The target is a bacterial L-fucose mutarotase.

Target sequence: MLKGISPLISPELLKILCEMGHGDEILLADANYPAESCGPKVVRADGIDIPSLLKGIMDLFPLDTYVNENVILMSPNEGKPSIWEKYEEILKASGEDVRIGTLSRFDFYERASKAYAVVATGERALYANIILKKGVIGL

Starting minibinder sequence: SEFMRRVRELVPRLRGASLAQLQQVFREYLPLFRRRSDERERRAGDPGADAAAEQREFEQAFDVFMDAFRQADREWAARQ

Folding the sequences together gives this model.
């Protein structure tokens, strides 16, 4: 455990967040996402909800400002998942230049399969998957 | 439809599959959903097309695939 770093962020996850380059993406996957089968390197965060983990990550993680959308959400057919309100609040509080986009579920799986890593969380809310695109650290 | 038939033929192959097999199946099928989506968009101007029914079939096929795939992934994980 380190001062200034959320205890929810494992050493493995912290290593990944540091190693990611400008423009690399990371998926925070809900419990329904087949993380092991669908793509990139998996970091387990079993039993941790996405809003709590996201809050800790955003204290450390810069968002890419060279693209039109640096946060990607999985869109249901209709409506807006209630968990998205939590994400918007956390992202706004981070002070980053947040640009949220959405993808249909079949486009989302393709996008996420190309991520640098997927964090398999214990989030039970439906349509809770969120992709973050890493930027550069500014002064 | 031919697309739904392919999806249904794939589902039994997922039972008892290794992680490598599941990963290969995923990579094999994602492009098929992309190609099917592109074909539907090109046919949107076809006077005889039932676009709503075709969209429902596409979404059903995807949901059938992903439900079976999630189940196989969980079953693989339980065997570890």
């Amino acid at each position: 455990m380190l001062k200034g770093i959320s205890p929810l962020i494992s050493p493995e996850l912290l290593k990944i967040l540091c190693e990611m380059g400008h423009g690399d993406e990371i998926l925070l996957a809900d419990a329904n996402y087949p993380a092991e089968s669908c793509g990139p390197k998996v970091v387990r965060a079993d039993g941790i909800d996405i809003p709590s983990l996201l809050k800790g990550i955003m204290d450390l993680f810069p968002l890419d400002t060279y693209v039109n959308e640096n946060v990607i959400l999985m869109s249901p057919n209709e409506g807006k998942p209630s968990i998205w309100e939590k994400y918007e609040e956390i992202l706004k509080a981070s002070g980053e230049d947040v640009r949220i986009g959405t993808l249909s579920r079949f486009d989302f799986y393709e996008r996420a399969s190309k991520a640098y890593a997927v964090v398999a969380t214990g989030e039970r809310a439906l349509y809770a998957n969120i992709i973050l695109k890493k930027g550069v650290i500014g002064l | 439809s031919e697309f739904m038939r392919r999806v249904r033929e794939l589902v039994p192959r997922l039972r008892g599959a290794s992680l490598a097999q599941l990963q290969q199946v995923f990579r094999e099928y994602l492009p098929l959903f992309r190609r099917r989506s592109d074909e539907r968009e090109r046919r949107a101007g076809d006077p005889g097309a039932d676009a709503a029914a075709e969209q429902r079939e596409f979404e059903q096929a995807f949901d059938v695939f992903m439900d079976a795939f999630r189940q196989a992934d969980r079953e693989w994980a339980a065997r570890q």

All structures and binding outcomes described here come from computation, and none has been measured.

The first variant puts Phe26Tyr into the starting binder, which serves as the reference until a variant outranks it. Predicted binding is greatly reduced. Phe26, on the binder's second helix, lies against the target's Cys38, Tyr109 and Ser113, whereas the tyrosine variant has no reliable placement on the target. Tyrosine adds only a hydroxyl, so the site may lack either room or a hydrogen-bond partner for it.

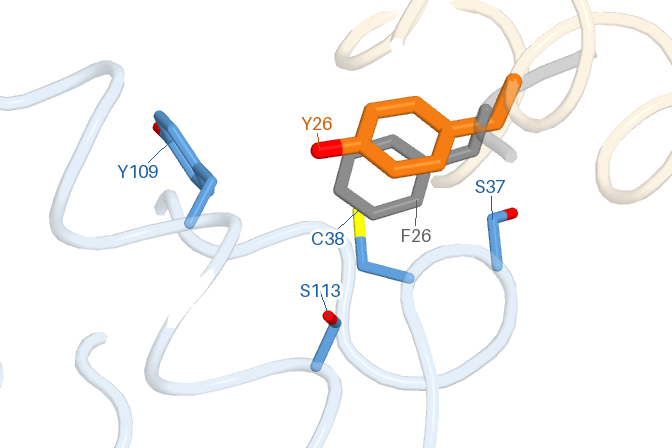
Phe26Tyr laid onto the earlier pose beside target Ser37, Cys38, Tyr109 and Ser113, with the old side chain gray, the new one orange and target residues blue. The close-ups each come from a single predicted structure, whose polar contacts are dashed; the text goes by what most predictions agree on, which may be fewer bonds.

Glu59Asn, on the third helix, ranks far better and becomes the reference. Both side chains only graze target Asn77 and Arg105, so direct contacts do not explain the gain. Elsewhere, binder Tyr29 and Arg34 come to rest against target Phe106, while binder Met66 leaves target Pro34 and binder Asp73 loses its hydrogen bond to the backbone of target Ser37. Removing a negative charge at the rim may let the helices settle differently.

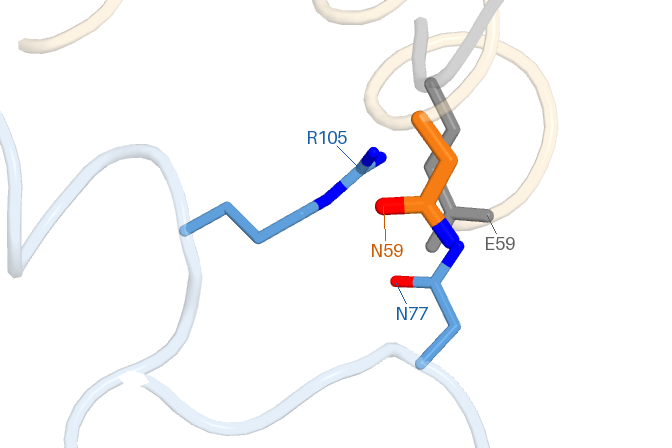
Glu59Asn with target Asn77 and Arg105.

With Arg70Met added, predicted binding is improved, and the substitution is carried forward. The arginine touches target Asn32 and Pro34 and hydrogen-bonds to target Tyr109. Methionine gives up that bond but stays against Asn32 and Pro34, which suggests that an uncharged, hydrophobic side chain suits the surface around the proline ring. Other contacts rearrange too: target Arg105 gains a salt bridge with binder Asp67 and a contact with binder Met66, and binder Phe26 trades target Tyr109 for Ser37.

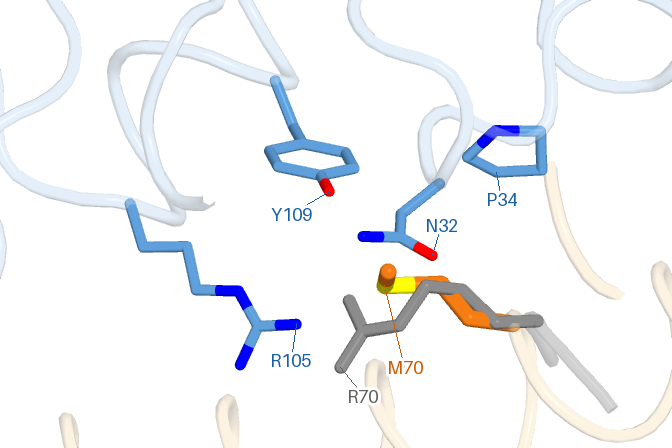
Arg70Met with target Asn32, Pro34, Arg105 and Tyr109.

Leu19Asn ranks far worse than the reference. Leu19, on the second helix, covers target Glu36 and Ser37, and with asparagine there the complex cannot be modelled with confidence. The two side chains are similar in size, so the likely cost is the exchange of a hydrophobic surface for an amide that needs water or hydrogen-bond partners.

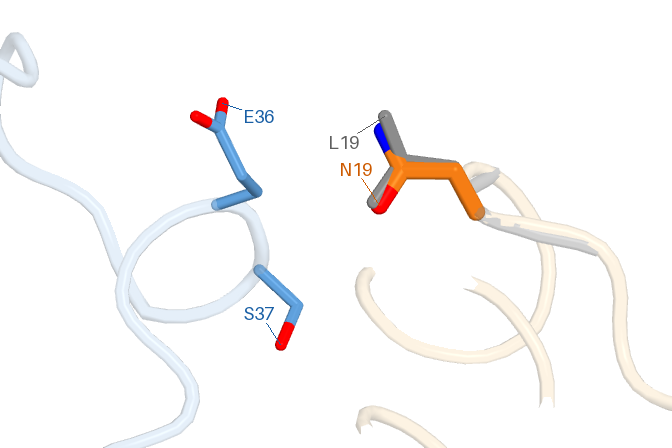
Leu19Asn laid onto the earlier pose, with target Glu36 and Ser37.

Phe69Gln sharply reduces predicted binding. In the reference, this ring on the third helix sits against target Pro34 and Ser37, but the variant's binding mode is uncertain. Aromatic rings pair well with proline, and a flexible, polar glutamine probably cannot replace that broad, flat face.

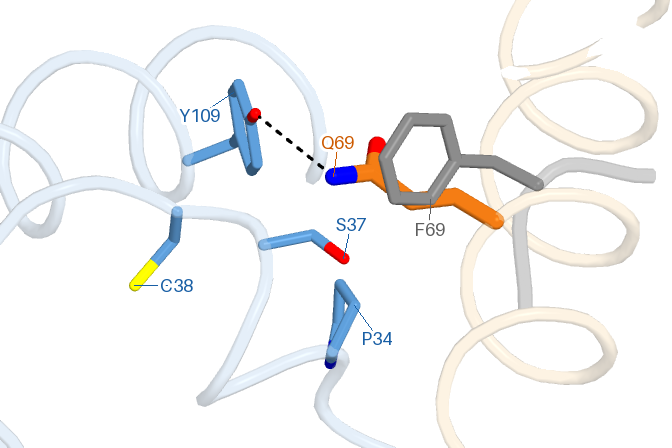
Phe69Gln with target Pro34, Ser37, Cys38 and Tyr109.

The Asp73Gly variant ranks much worse. The aspartate touches target Pro34, whereas glycine makes no lasting contact, and binder Phe26 also loses touch with target Ser37. Besides leaving a gap at the interface, glycine may loosen the third helix.

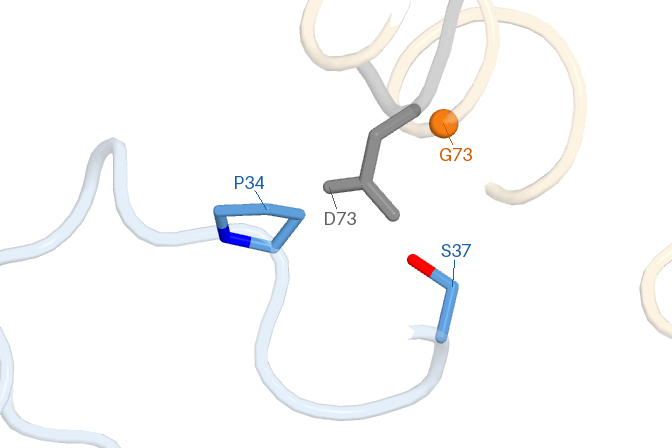
Asp73Gly with target Pro34 and Ser37.

For Phe26Ile, predicted binding is greatly reduced. The phenylalanine spans target Ser37, Cys38 and Ser113, of which isoleucine reaches only Cys38. The binder shifts on the target, separating its Tyr29 from target Phe106 and its Leu30 from target Glu110. Hydrophobicity alone appears insufficient here, and the ring's reach and shape may help seat the whole second helix.

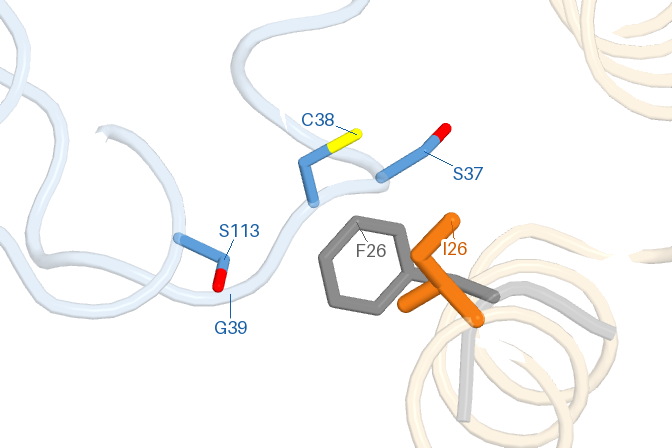
Phe26Ile with target Ser37, Cys38, Gly39 and Ser113.

Phe33Ile, further along the second helix, ranks far worse. Binder Phe33 meets the ring of target Phe106, and no dependable bound arrangement emerges with isoleucine. Being shorter and branched next to the backbone, isoleucine may be unable to extend to that ring.

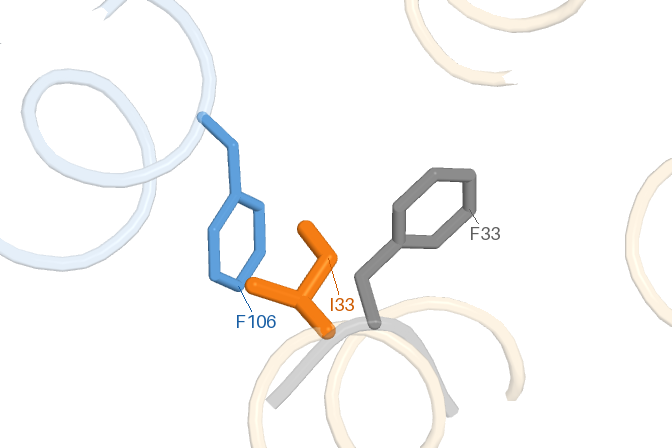
Phe33Ile laid onto the earlier pose, with target Phe106.

Predicted binding is strongly reduced by Leu19Tyr. Where leucine fits against target Glu36 and Ser37, tyrosine leaves the binder's position in doubt. Its ring may be too bulky. Taken with the asparagine variant, this points to a need for a nonpolar side chain of moderate size.

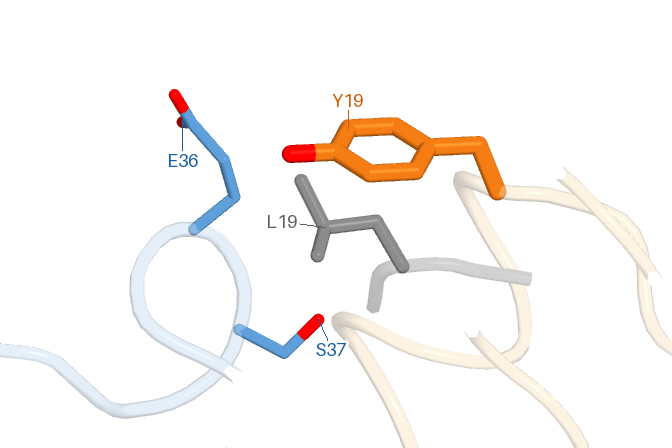
Leu19Tyr with target Glu36 and Ser37.

Gln23Arg leaves predicted binding essentially unchanged, so the reference keeps Gln23. Either residue hydrogen-bonds to the backbone of target Glu36 and lies against target Ser37, although the variant loses the contact between binder Phe26 and that serine. A long side chain that donates a hydrogen bond seems to be enough, with no evident benefit from a positive charge.

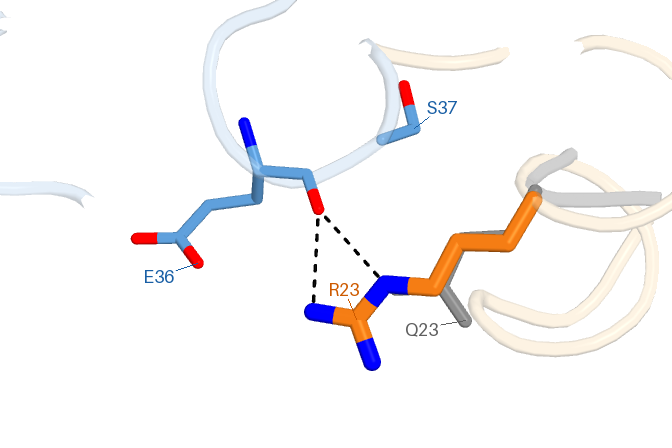
Gln23Arg with target Glu36 and Ser37.

With Arg34His, the design ranks far worse. The arginine leans on target Phe106 and forms salt bridges with target Asp107 and Glu110, while the histidine variant finds no convincing placement. Histidine is shorter and mostly uncharged at neutral pH, so it probably cannot engage this acidic patch.

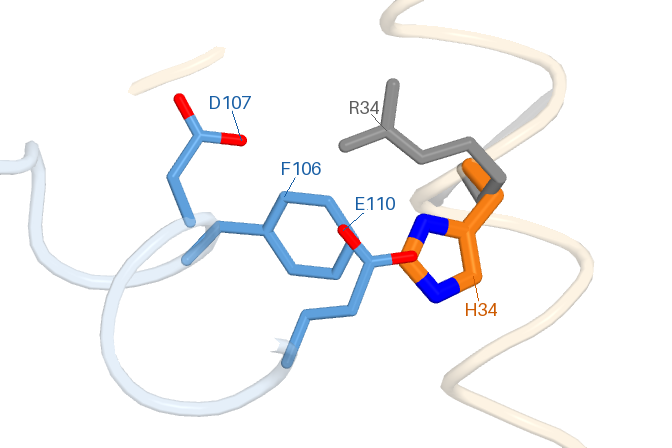
Arg34His laid onto the earlier pose, with target Phe106, Asp107 and Glu110.

Phe33Met improves predicted binding and joins Glu59Asn/Arg70Met in the reference. Methionine keeps the contact with target Phe106, which binder Leu30 now also reaches. Target Ser37 gains a contact with binder Leu22 and a hydrogen bond with binder Asp73. In exchange, binder Phe26 leaves target Ser37 and Ser113, and binder Met66 leaves target Arg105. A long, unbranched side chain plausibly supplies the reach that isoleucine lacks while giving its neighbours more room than phenylalanine does.

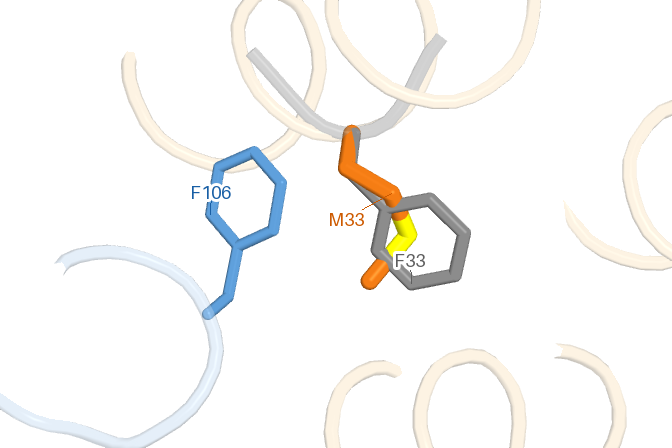
Phe33Met with target Phe106.

The substitution Phe26Glu ranks much worse. Although Phe26 now touches only Cys38 on the target, no trustworthy complex is predicted with glutamate in its place. Partly burying a charge is probably costly, and the tyrosine and isoleucine variants suggest that the site is also selective about shape.

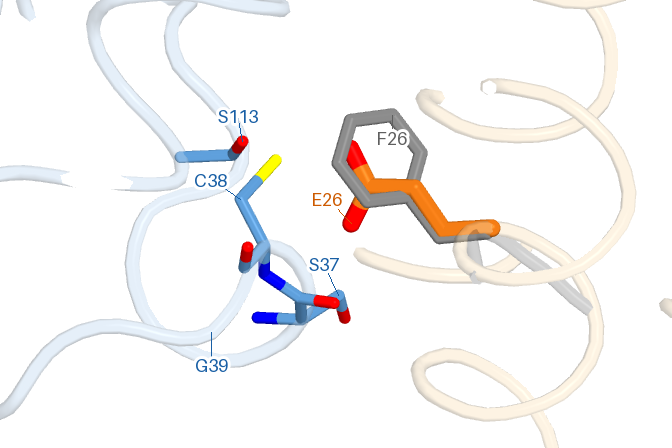
Phe26Glu laid onto the earlier pose, with target Ser37, Cys38, Gly39 and Ser113.

In the Met33Tyr variant, predicted binding is greatly reduced. Tyrosine retains methionine's contact with target Phe106, extends to target Asp107 and Glu110, and hydrogen-bonds to both the backbone and side chain of Asp107. However, binder Tyr29, Leu30 and Arg34 all come away from Phe106. The new polar contacts apparently do not make up for disrupting the cluster around that ring.

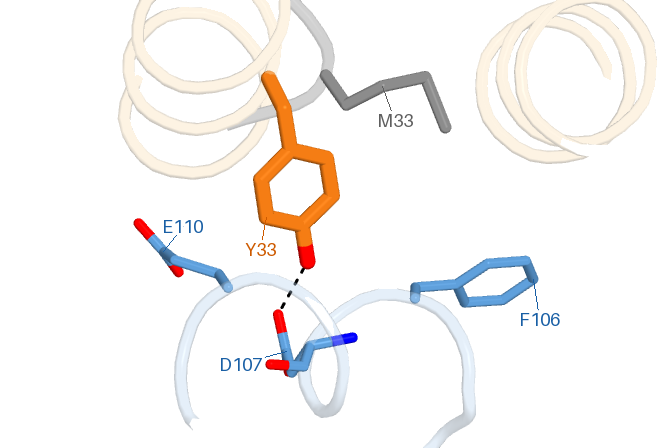
Met33Tyr with target Phe106, Asp107 and Glu110.

Met70Val ranks about level with the reference, which retains methionine. Met70 touches target Pro34 and Tyr109. Valine reaches only the proline, while binder Arg74 gains a hydrogen bond to target Asn32. Nonpolar contact with Pro34 may be the main requirement, or the new bond may offset the lost contact.

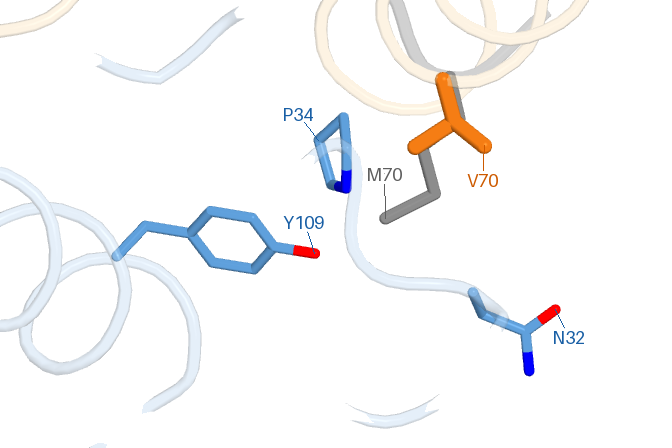
Met70Val with target Asn32, Pro34 and Tyr109.

Asp73Leu reduces predicted binding by a wide margin. Leucine preserves aspartate's contact with target Pro34 but cannot make its hydrogen bond to target Ser37. Binder Leu19 and Trp76 also part from target Glu36, and binder Leu22 from target Ser37, as though the bulkier residue pushes this end of the interface apart. Together with the glycine variant, this suggests that a short polar side chain fits best.

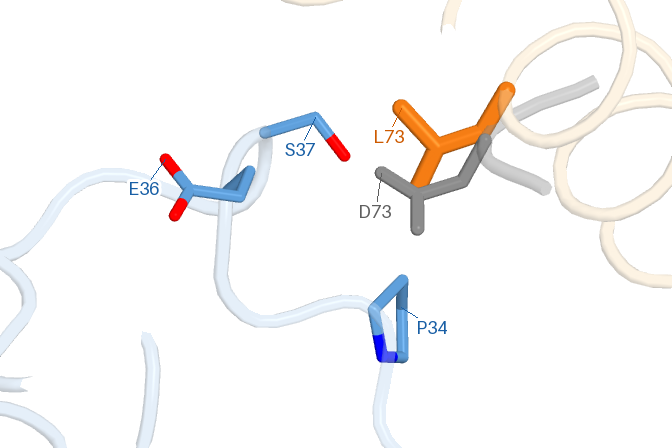
Asp73Leu with target Pro34, Glu36 and Ser37.

The best design overall is Phe33Met/Glu59Asn/Arg70Met. It ranks far better than the starting binder, and its interface is predicted with confidence.

Final sequence: SEFMRRVRELVPRLRGASLAQLQQVFREYLPLMRRRSDERERRAGDPGADAAAEQREFNQAFDVFMDAFMQADREWAARQ

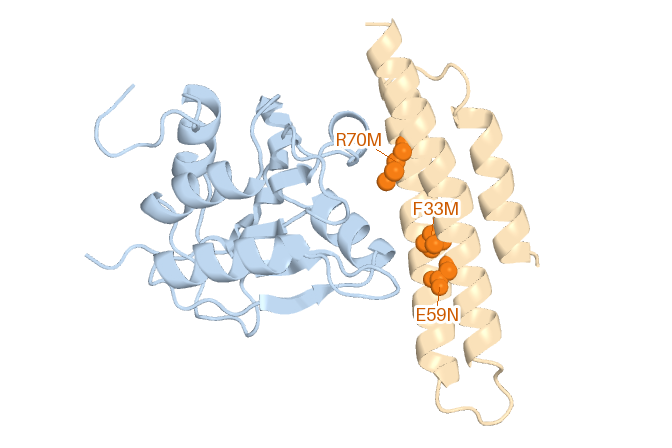
The whole final complex, with the target pale blue, the binder pale orange and the Phe33Met/Glu59Asn/Arg70Met side chains as orange spheres.

The predictions favor a binder whose second and third helices cover two neighbouring patches of this target. On the patch from target Pro34 to Cys38, they favor leucine at binder position 19 and phenylalanine at 26 and 69, where every replacement tried ranks far worse. Binder position 70 does better with methionine or valine than with arginine. Position 73 prefers a short, polar aspartate beside target Ser37, and position 23 accepts glutamine or arginine as a hydrogen-bond donor to the target backbone.

On the other patch, the favored design surrounds target Phe106 with binder Tyr29, Leu30, Met33, Arg34, Phe58 and Phe62, with flexible methionine the best of the residues tried at 33. Binder Arg34 supplies a long, positive side chain for target Asp107 and Glu110, and binder Asp63 pairs with target Arg105, though no variant tests that pair. At the rim, asparagine is strongly preferred to glutamate at binder position 59.

The predictions argue against putting polar groups into the hydrophobic contacts at binder positions 19, 26 and 69, using isoleucine at 26 or 33, replacing Arg34 with a shorter neutral residue, or placing glycine or leucine at 73. They also disfavor extra hydrogen bonds that come at the expense of the packing around target Phe106.